The target is an ABM domain-containing protein from Paenibacillaceae.

Target sequence: MFVIHANITIKPDRVEEFLVEAEGLVSASQAEAGCIRYTLMRDLHQPNFFTMVEEWKDEQAVQEHNQSAHFQKFVKDMKEFAGAPLDAKLFNATEVPRG

Starting minibinder sequence: NDGYMTMDEHAQRILRLFATNDPAAYPQMLRSLDFLKRKFQRFGDREGAGVAQRMMELVESGLSPLDRLEFQVLMMELLFAIPDPEREAELDRQ

Co-folded model of the target and the binder:
């Protein structure tokens, strides 16, 4: 399983516009067959700082996401909204089962 | 004619070629990555140039399974750093 934390900084005056566009991205990404989790989270103290918390079955799922129309549209939208470069971290992880 | 392709078109070519998982595609991927690196340098985007450069190094090393994972993360960062075609044209005129 692959975990991605995509750290997203939005221009302070563009946050509401970003949130509108993010709805479609989240919904479409969650519908991808290889998607285990796709959740936009907002920092408690930095209202323009977000992390997309993503979980994917395998490398192929990540590759398909990166080529998807909804991700490509989001990349284009972010040219207007982003206040800093994307900072993405990838982890190869196994969930510890609960007993 | 690669000389008339936008940065976005080069990035899309890299995405398509990467998906083939075929070393025969590496020379073309390197040409597009080199173009992007040079454009980032011309526009003064050191971070974007660094991302493109690291991606080239991974391709030149043969894109091991671990390299492919790093490449995909760098691809996300690359896509976000590339100006859209209208902004690119504006930067070219400056």
């Amino acid at each position: 399983m692959f975990v991605i934390h995509a750290n997203i900084t939005i221009k302070p005056d563009r946050v509401e516009e970003f949130l509108v566009e993010a709805e479609g991205l989240v919904s479409a990404s969650q519908a991808e067959a290889g998607c285990i989790r796709y959740t936009l989270m907002r920092d408690l103290h930095q209202p323009n700082f977000f992390t997309m918390v993503e979980e994917w079955k395998d490398e192929q799922a990540v590759q398909e996401h990166n080529q998807s129309a909804h991700f490509q549209k989001f990349v284009k939208d972010m040219k207007e909204f982003a206040g800093a470069p994307l900072d993405a971290k990838l982890f190869n992880a196994t969930e510890v089962p609960r007993g | 004619n690669d000389g008339y392709m936008t940065m976005d078109e080069h990035a899309q070519r890299i995405l398509r070629l990467f998906a083939t998982n075929d070393p025969a595609a590496y020379p073309q991927m390197l040409r597009s990555l080199d173009f992007l690196k040079r454009k980032f340098q011309r526009f003064g985007d050191r971070e974007g140039a660094g991302v493109a450069q690291r991606m080239m190094e991974l391709v030149e090393s043969g894109l091991s399974p671990l390299d492919r994972l790093e490449f995909q993360v760098l691809m996300m960062e690359l896509l976000f750093a590339i100006p859209d075609p209208e902004r690119e044209a504006e930067l070219d005129r400056q």

Every structure and binding outcome described here comes from computational prediction, not from measurement.

Is L15Q together with L79F expected to raise or lower affinity? The binder's L15 rests against target Q67, and its L79 against target V75. The pair is expected to lower it, so the starting design remains the current lead. Both new residues keep those partners, and Q15 adds a hydrogen bond to the backbone of target N66, but binder R68 loses its bond to target Q63. Either change could be responsible.

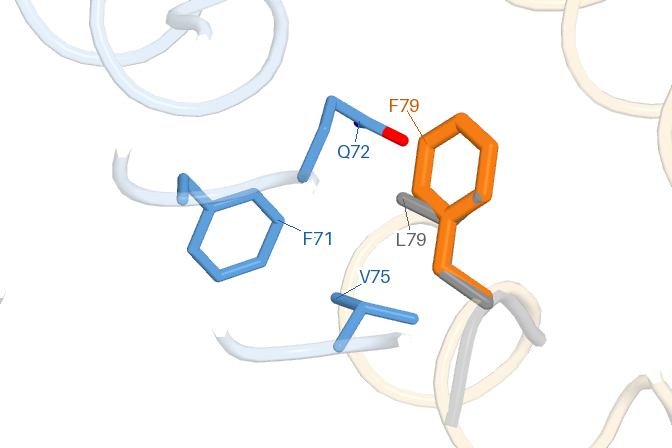
L79F beside target F71, Q72 and V75, with the old side chain in gray, the new one in orange and target residues in blue. Each close-up shows one of several predicted models, with close polar atoms joined by dashes; only those that persist from model to model count as bonds in the text.

Which way, if any, does binding move with E77V? Binder E77 touches target L86, hydrogen-bonds to the backbone of A88 and sits near the like charge of D87. Predicted binding stays about level, and the change is not kept. Valine retains the L86 contact, and relief from charge repulsion may offset the lost hydrogen bond.

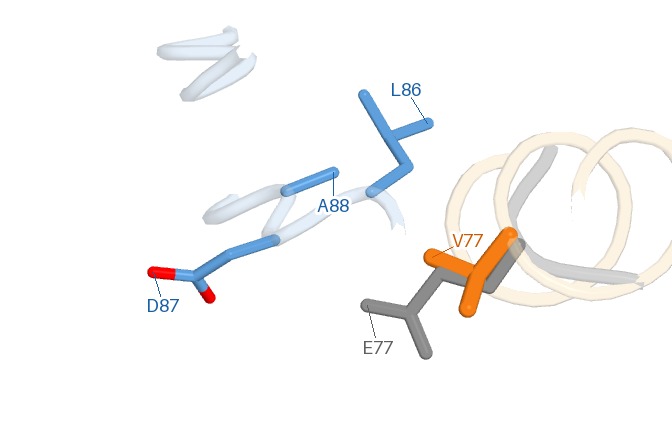
E77V with target L86, D87 and A88.

Is E77L combined with A81T beneficial, detrimental or neutral? This variant replaces the same glutamate and a binder alanine that only grazes target K79. The prediction is detrimental. Leucine still meets target L86, threonine finds no steady partner, and contacts with target Q63 and N66 are lost elsewhere. The effects of the two changes cannot be separated here.

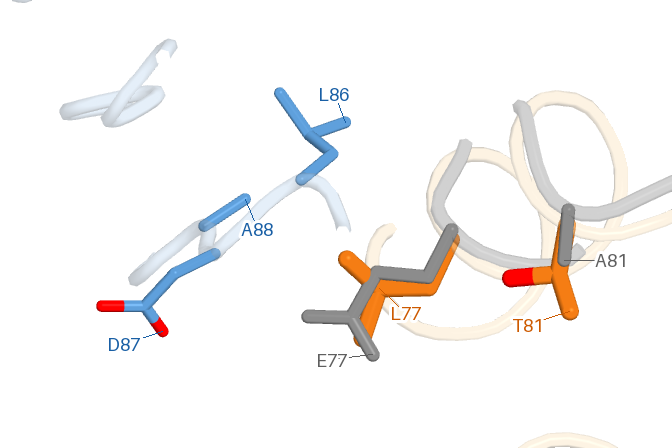
E77L and A81T with target L86, D87 and A88.

Should we expect E47N to enhance or reduce affinity? E47, in the binder's third helix, hardly reaches target P85. It is expected to enhance it, and this variant becomes the current lead. Asparagine settles against P85, while binder Q72 gains hydrogen bonds with target E59 and N66. A shorter side chain may fit more easily beside the proline ring.

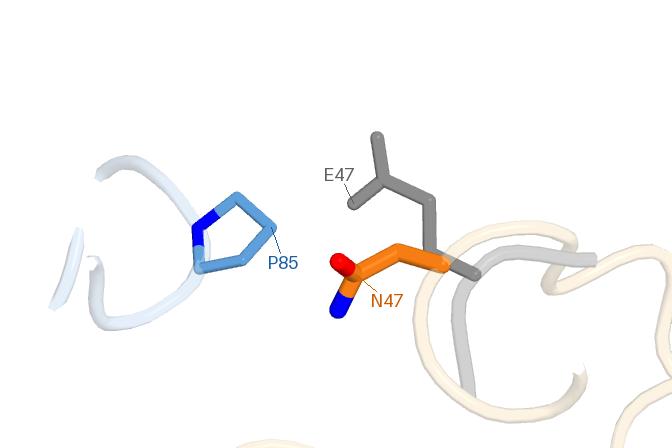
E47N next to target P85.

In which direction do L69M and F80W together take binding? Both lie in the binder's fourth helix, where L69 touches target F2, E59 and L90, and F80 sits among target F71, F74, V75, M78 and L86. Upward: predicted binding improves, and both changes carry forward.

Methionine keeps leucine's partners and adds target V62, perhaps because its flexible chain follows the surface better. Tryptophan trades target F71 and V75 for I8, A82 and P85, and hydrogen-bonds to the backbone of A84. This variant alone cannot tell us which change matters.

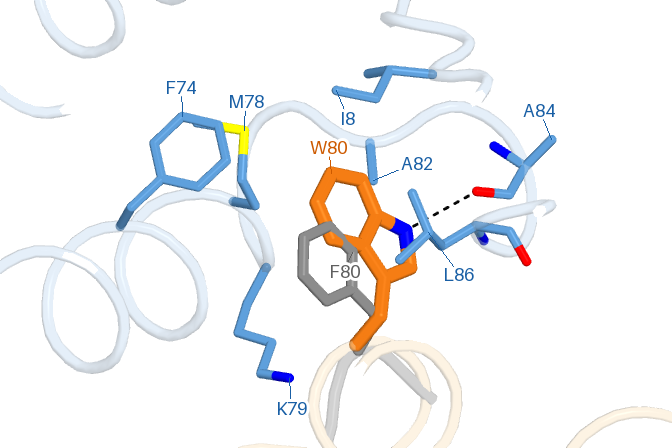
F80W among target I8, F74, M78, K79, A82, A84 and L86.

Which label suits R68K: beneficial, detrimental or neutral? Binder R68 forms a salt bridge with target E59 and a hydrogen bond with Q63. Neutral, by prediction, so arginine stays. Lysine lies against E59 but makes neither bond, while binder Q72 shifts its hydrogen bonds from the backbones of those two residues to their side chains. That shift may compensate, or arginine's bonds may be worth little.

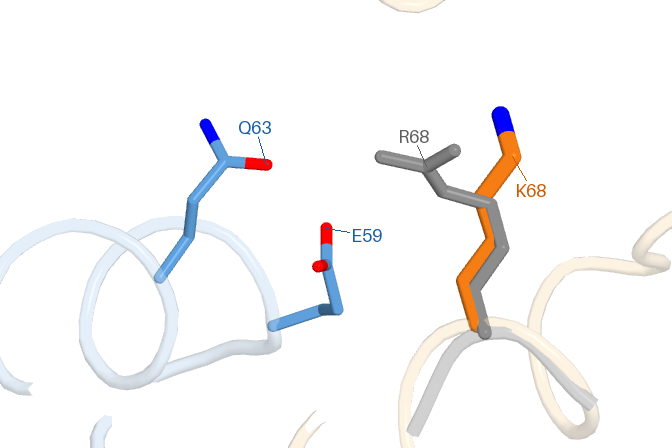
R68K with target E59 and Q63.

Is the reversal W80F expected to strengthen or weaken binding? The binder's tryptophan spans target I8, F74, M78, A82, P85 and L86. It is expected to do neither, and the current lead keeps W80. Phenylalanine returns to target F71 and V75, and binder L79 regains V75 as well. Since either ring serves, the earlier gain probably owes more to L69M.

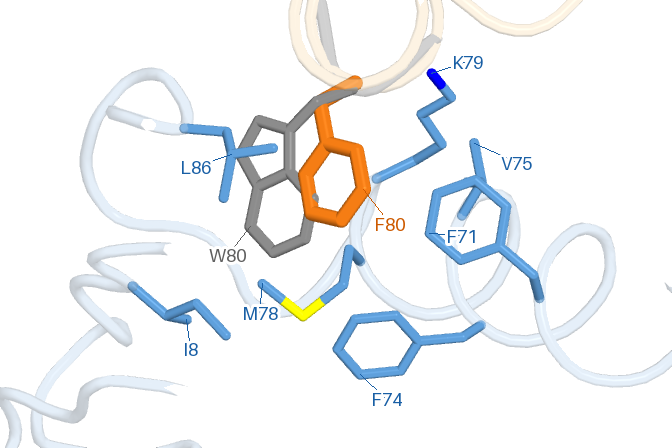
W80F among target I8, F71, F74, V75, M78, K79 and L86.

Does binding go up, go down or hold with F18L? F18, in the binder's first helix, only brushes target E59 and Q63. It goes up in the prediction, and L18 joins the current lead. Leucine itself scarcely meets Q63, so its own contacts do not explain the gain. The smaller residue may leave room for binder Q72, which now bonds to the side chains of E59 and Q63, although the same shift brings no net gain with R68K.

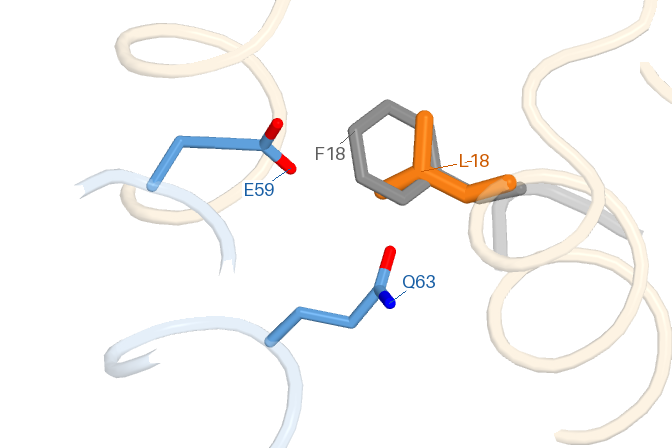
F18L near target E59 and Q63.

Would you call A81W helpful, harmful or neutral? The binder's A81 makes only glancing contact with target K79. The computed answer is harmful. Tryptophan reaches target P85, and binder N47 loses its contact there. The large ring seems to displace an existing interaction instead of adding to it.

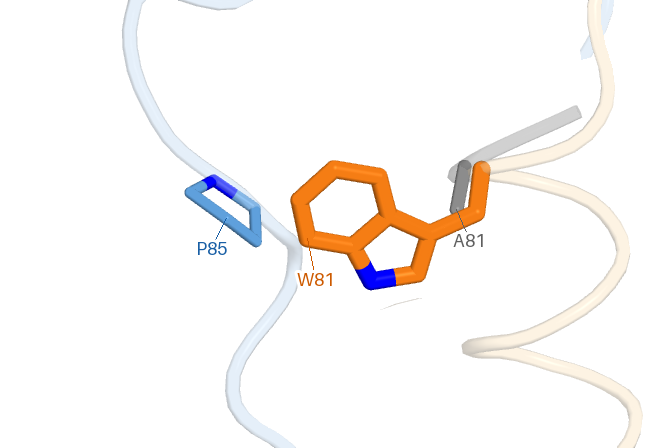
A81W next to target P85.

Is N47D likely to increase or decrease affinity? Binder N47 lies against target P85, and this change puts a negative charge back at that position. Neither is predicted, so asparagine stays. Aspartate holds the same contact, which suggests that the original glutamate's drawback is its length more than its charge.

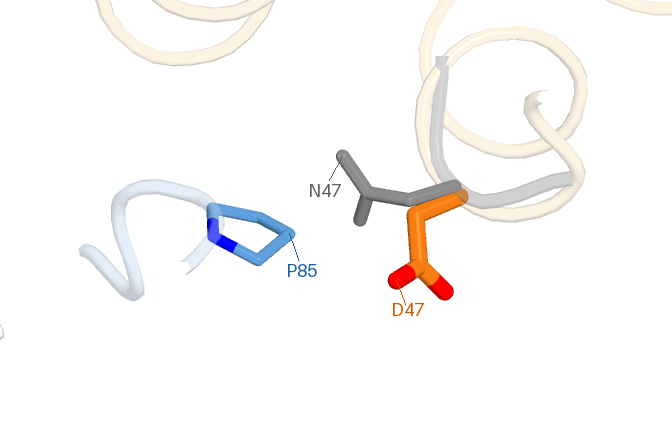
N47D beside target P85.

Where does Q72I send binding? The binder's Q72 hydrogen-bonds to target E59, Q63 and N66 and also leans on V62. Downward: predicted binding deteriorates. Isoleucine still touches E59 and V62 but makes none of the hydrogen bonds, probably leaving this polar patch of the target without a suitable partner.

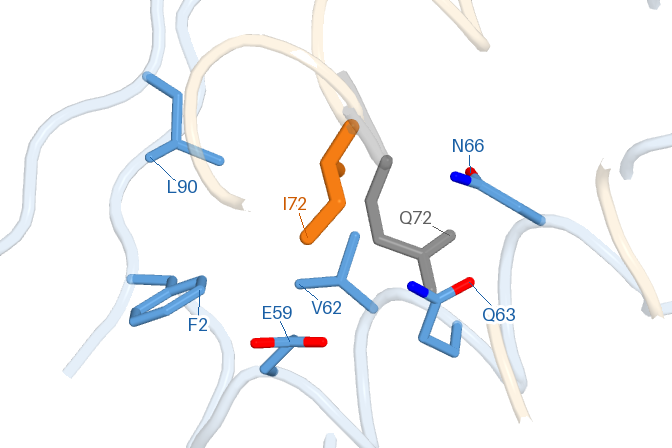
Q72I with target F2, E59, V62, Q63, N66 and L90.

How would you classify N47V, as a gain, a loss or neutral? It swaps the binder's amide beside target P85 for a small hydrophobic group. It is modelled as neutral, and the current lead is unchanged. Valine also sits against the proline. With asparagine, aspartate and valine all comparable, compact size appears to matter more here than polarity.

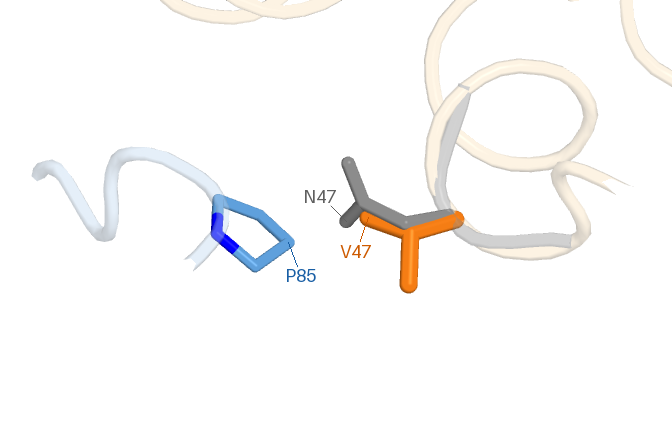
N47V alongside target P85.

With L18 now in the binder, is W80F expected to enhance or reduce affinity? Tryptophan still covers the hydrophobic patch around target F74, M78 and L86 and bonds to the backbone of A84. Again the expectation is neither, and W80 stays. Phenylalanine gives up that bond but recovers target F71 and V75, so the two rings seem to be equivalent ways of filling the site.

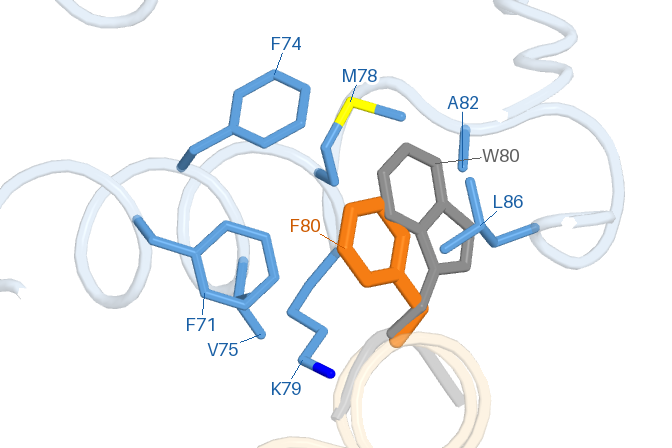
W80F among target F71, F74, V75, M78, K79, A82 and L86.

Does E77I shift binding in either direction? In the current lead, E77 touches target L86 and A88 and bonds to the backbone of A88, still close to the negative D87. No real shift is predicted, and glutamate is retained. Isoleucine keeps both packing contacts. As with valine, losing a hydrogen bond and removing a repulsion may roughly cancel.

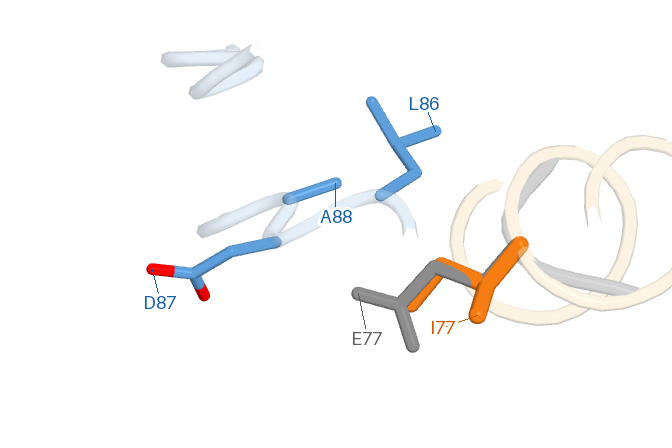
E77I with target L86, D87 and A88.

Is Q72E beneficial, detrimental or neutral? It preserves the shape of the binder glutamine that bonds to target E59, Q63 and N66, but turns the amide into an acid. Detrimental, according to the prediction. Glutamate keeps the bonds to Q63 and N66, yet loses the one to E59 and places a negative charge beside it. The site appears to want a hydrogen-bond donor as well as the shape.

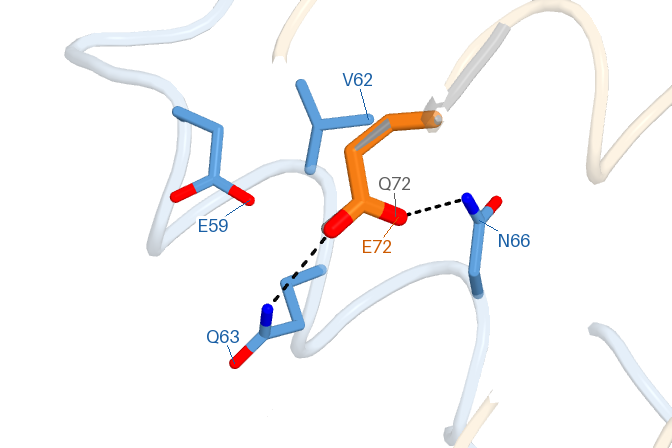
Q72E with target E59, V62, Q63 and N66.

Should V73W with A81W raise or lower affinity? Binder V73 sits against I4, A88 and L90 on the target's strands, while binder A81 just skims target K79. The pair is expected to lower it greatly. W73 has the same partners as valine, W81 again takes target P85 from binder N47, and the first helix loses contacts with target Q63 and N66. Because A81W alone costs less, V73W probably adds to the damage, perhaps by wedging the surfaces apart.

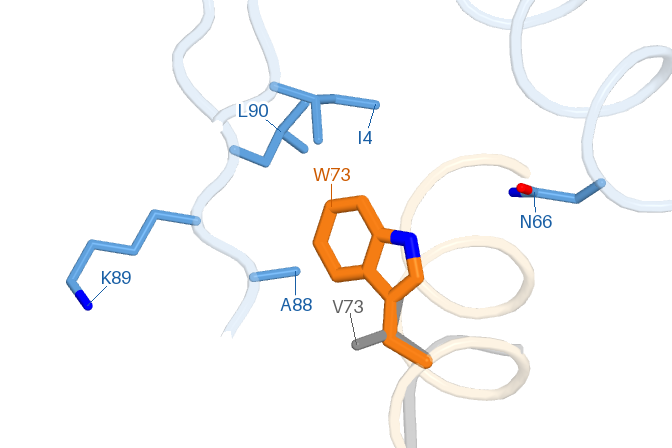
V73W, with the old binder overlaid on the new pose, near target I4, N66, A88, K89 and L90.

Which way does binding go with M69R plus V73I? Binder M69 contacts target F2, E59, V62 and L90, and binder V73 contacts target I4, A88 and L90. The predicted direction is downward. Isoleucine keeps valine's partners, but arginine holds only F2 and L90 and forms no salt bridge with E59. A charge on this largely hydrophobic patch is a plausible cause, though extra bulk at position 73 may also contribute.

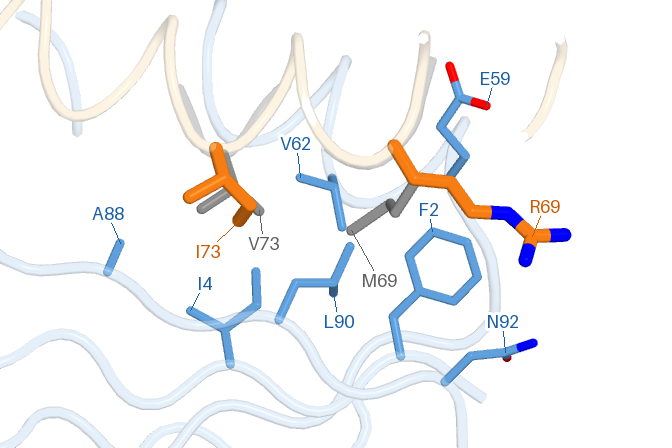
M69R and V73I with target F2, I4, E59, V62, A88, L90 and N92.

Does M76W count as favorable, unfavorable or neutral? The binder's M76 lies against target N66 and F71. It is computed to be unfavorable. Tryptophan adds target I4 and E54 and a hydrogen bond to N66, but binder V73 and E77 both lose their packing against target A88. The ring may win its contacts at the expense of its neighbors' fit.

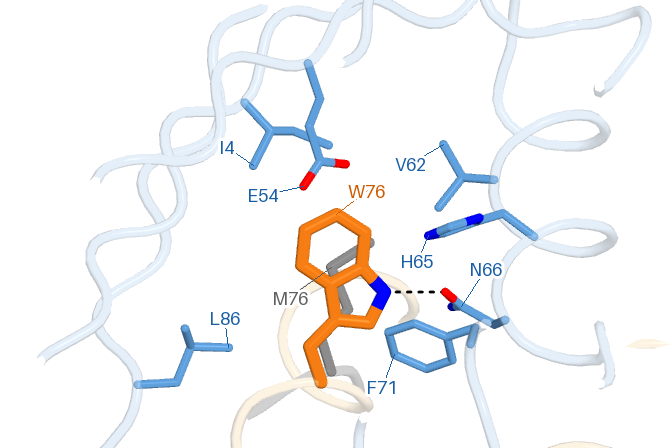
M76W among target I4, E54, V62, H65, N66, F71 and L86.

Is Q72L expected to tighten or loosen binding? Once more the change replaces the binder glutamine that links target E59, Q63 and N66. It is expected to loosen it. Leucine preserves the packing against target E59, V62 and Q63, and its backbone still bonds to N66, but the side-chain hydrogen bonds are gone. Together with isoleucine and glutamate, this points to the amide as the feature that counts.

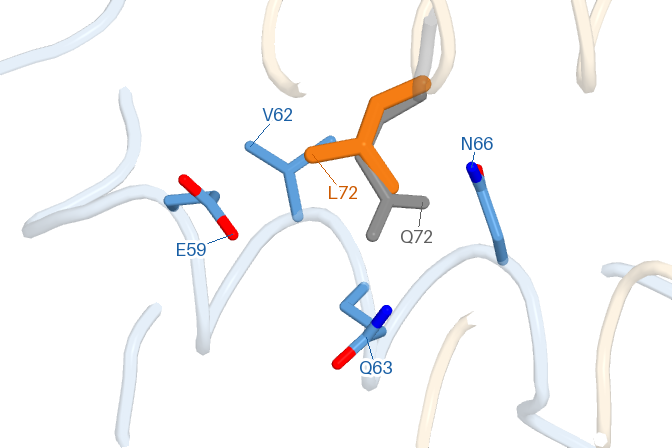
Q72L with target E59, V62, Q63 and N66.

The best design overall carries F18L, E47N, L69M and F80W. It is predicted to bind far better than the start, and its interface is modelled with confidence.

Final sequence: NDGYMTMDEHAQRILRLLATNDPAAYPQMLRSLDFLKRKFQRFGDRNGAGVAQRMMELVESGLSPLDRMEFQVLMMELLWAIPDPEREAELDRQ

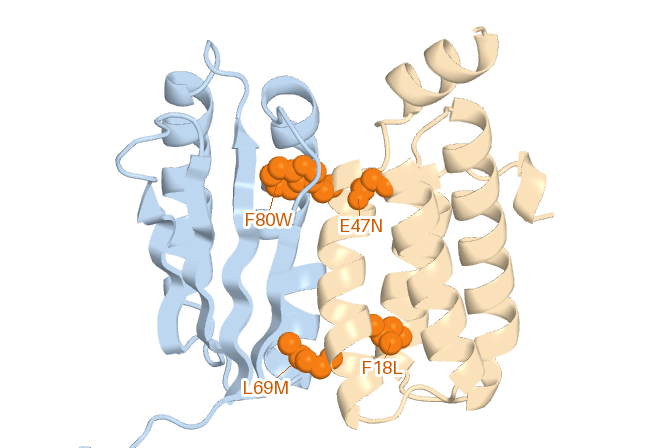
The whole final complex, with the target in pale blue, the binder in pale orange and side chains that differ from the start as orange spheres.

So what does this target want from a binder? The predictions favor an interface carried by the binder's fourth helix, with glutamine at 72 bonding to target E59, Q63 and N66. Around it they favor hydrophobic side chains of moderate size: methionine at 69 against target F2, V62 and L90, valine at 73 against the strands, and methionine at 76 by target N66 and F71. At binder position 80, either phenylalanine or tryptophan suits the patch around target F74, M78 and L86.

Toward the edges of the binder's interface, the predictions favor a compact residue at 47 beside target P85, leucine over phenylalanine at 18, and alanine at 81. They tolerate lysine at 68 and valine or isoleucine at 77. They argue against an acidic or hydrophobic residue at 72, against tryptophan at 76, 81 and probably 73, and, less certainly, against arginine at 69.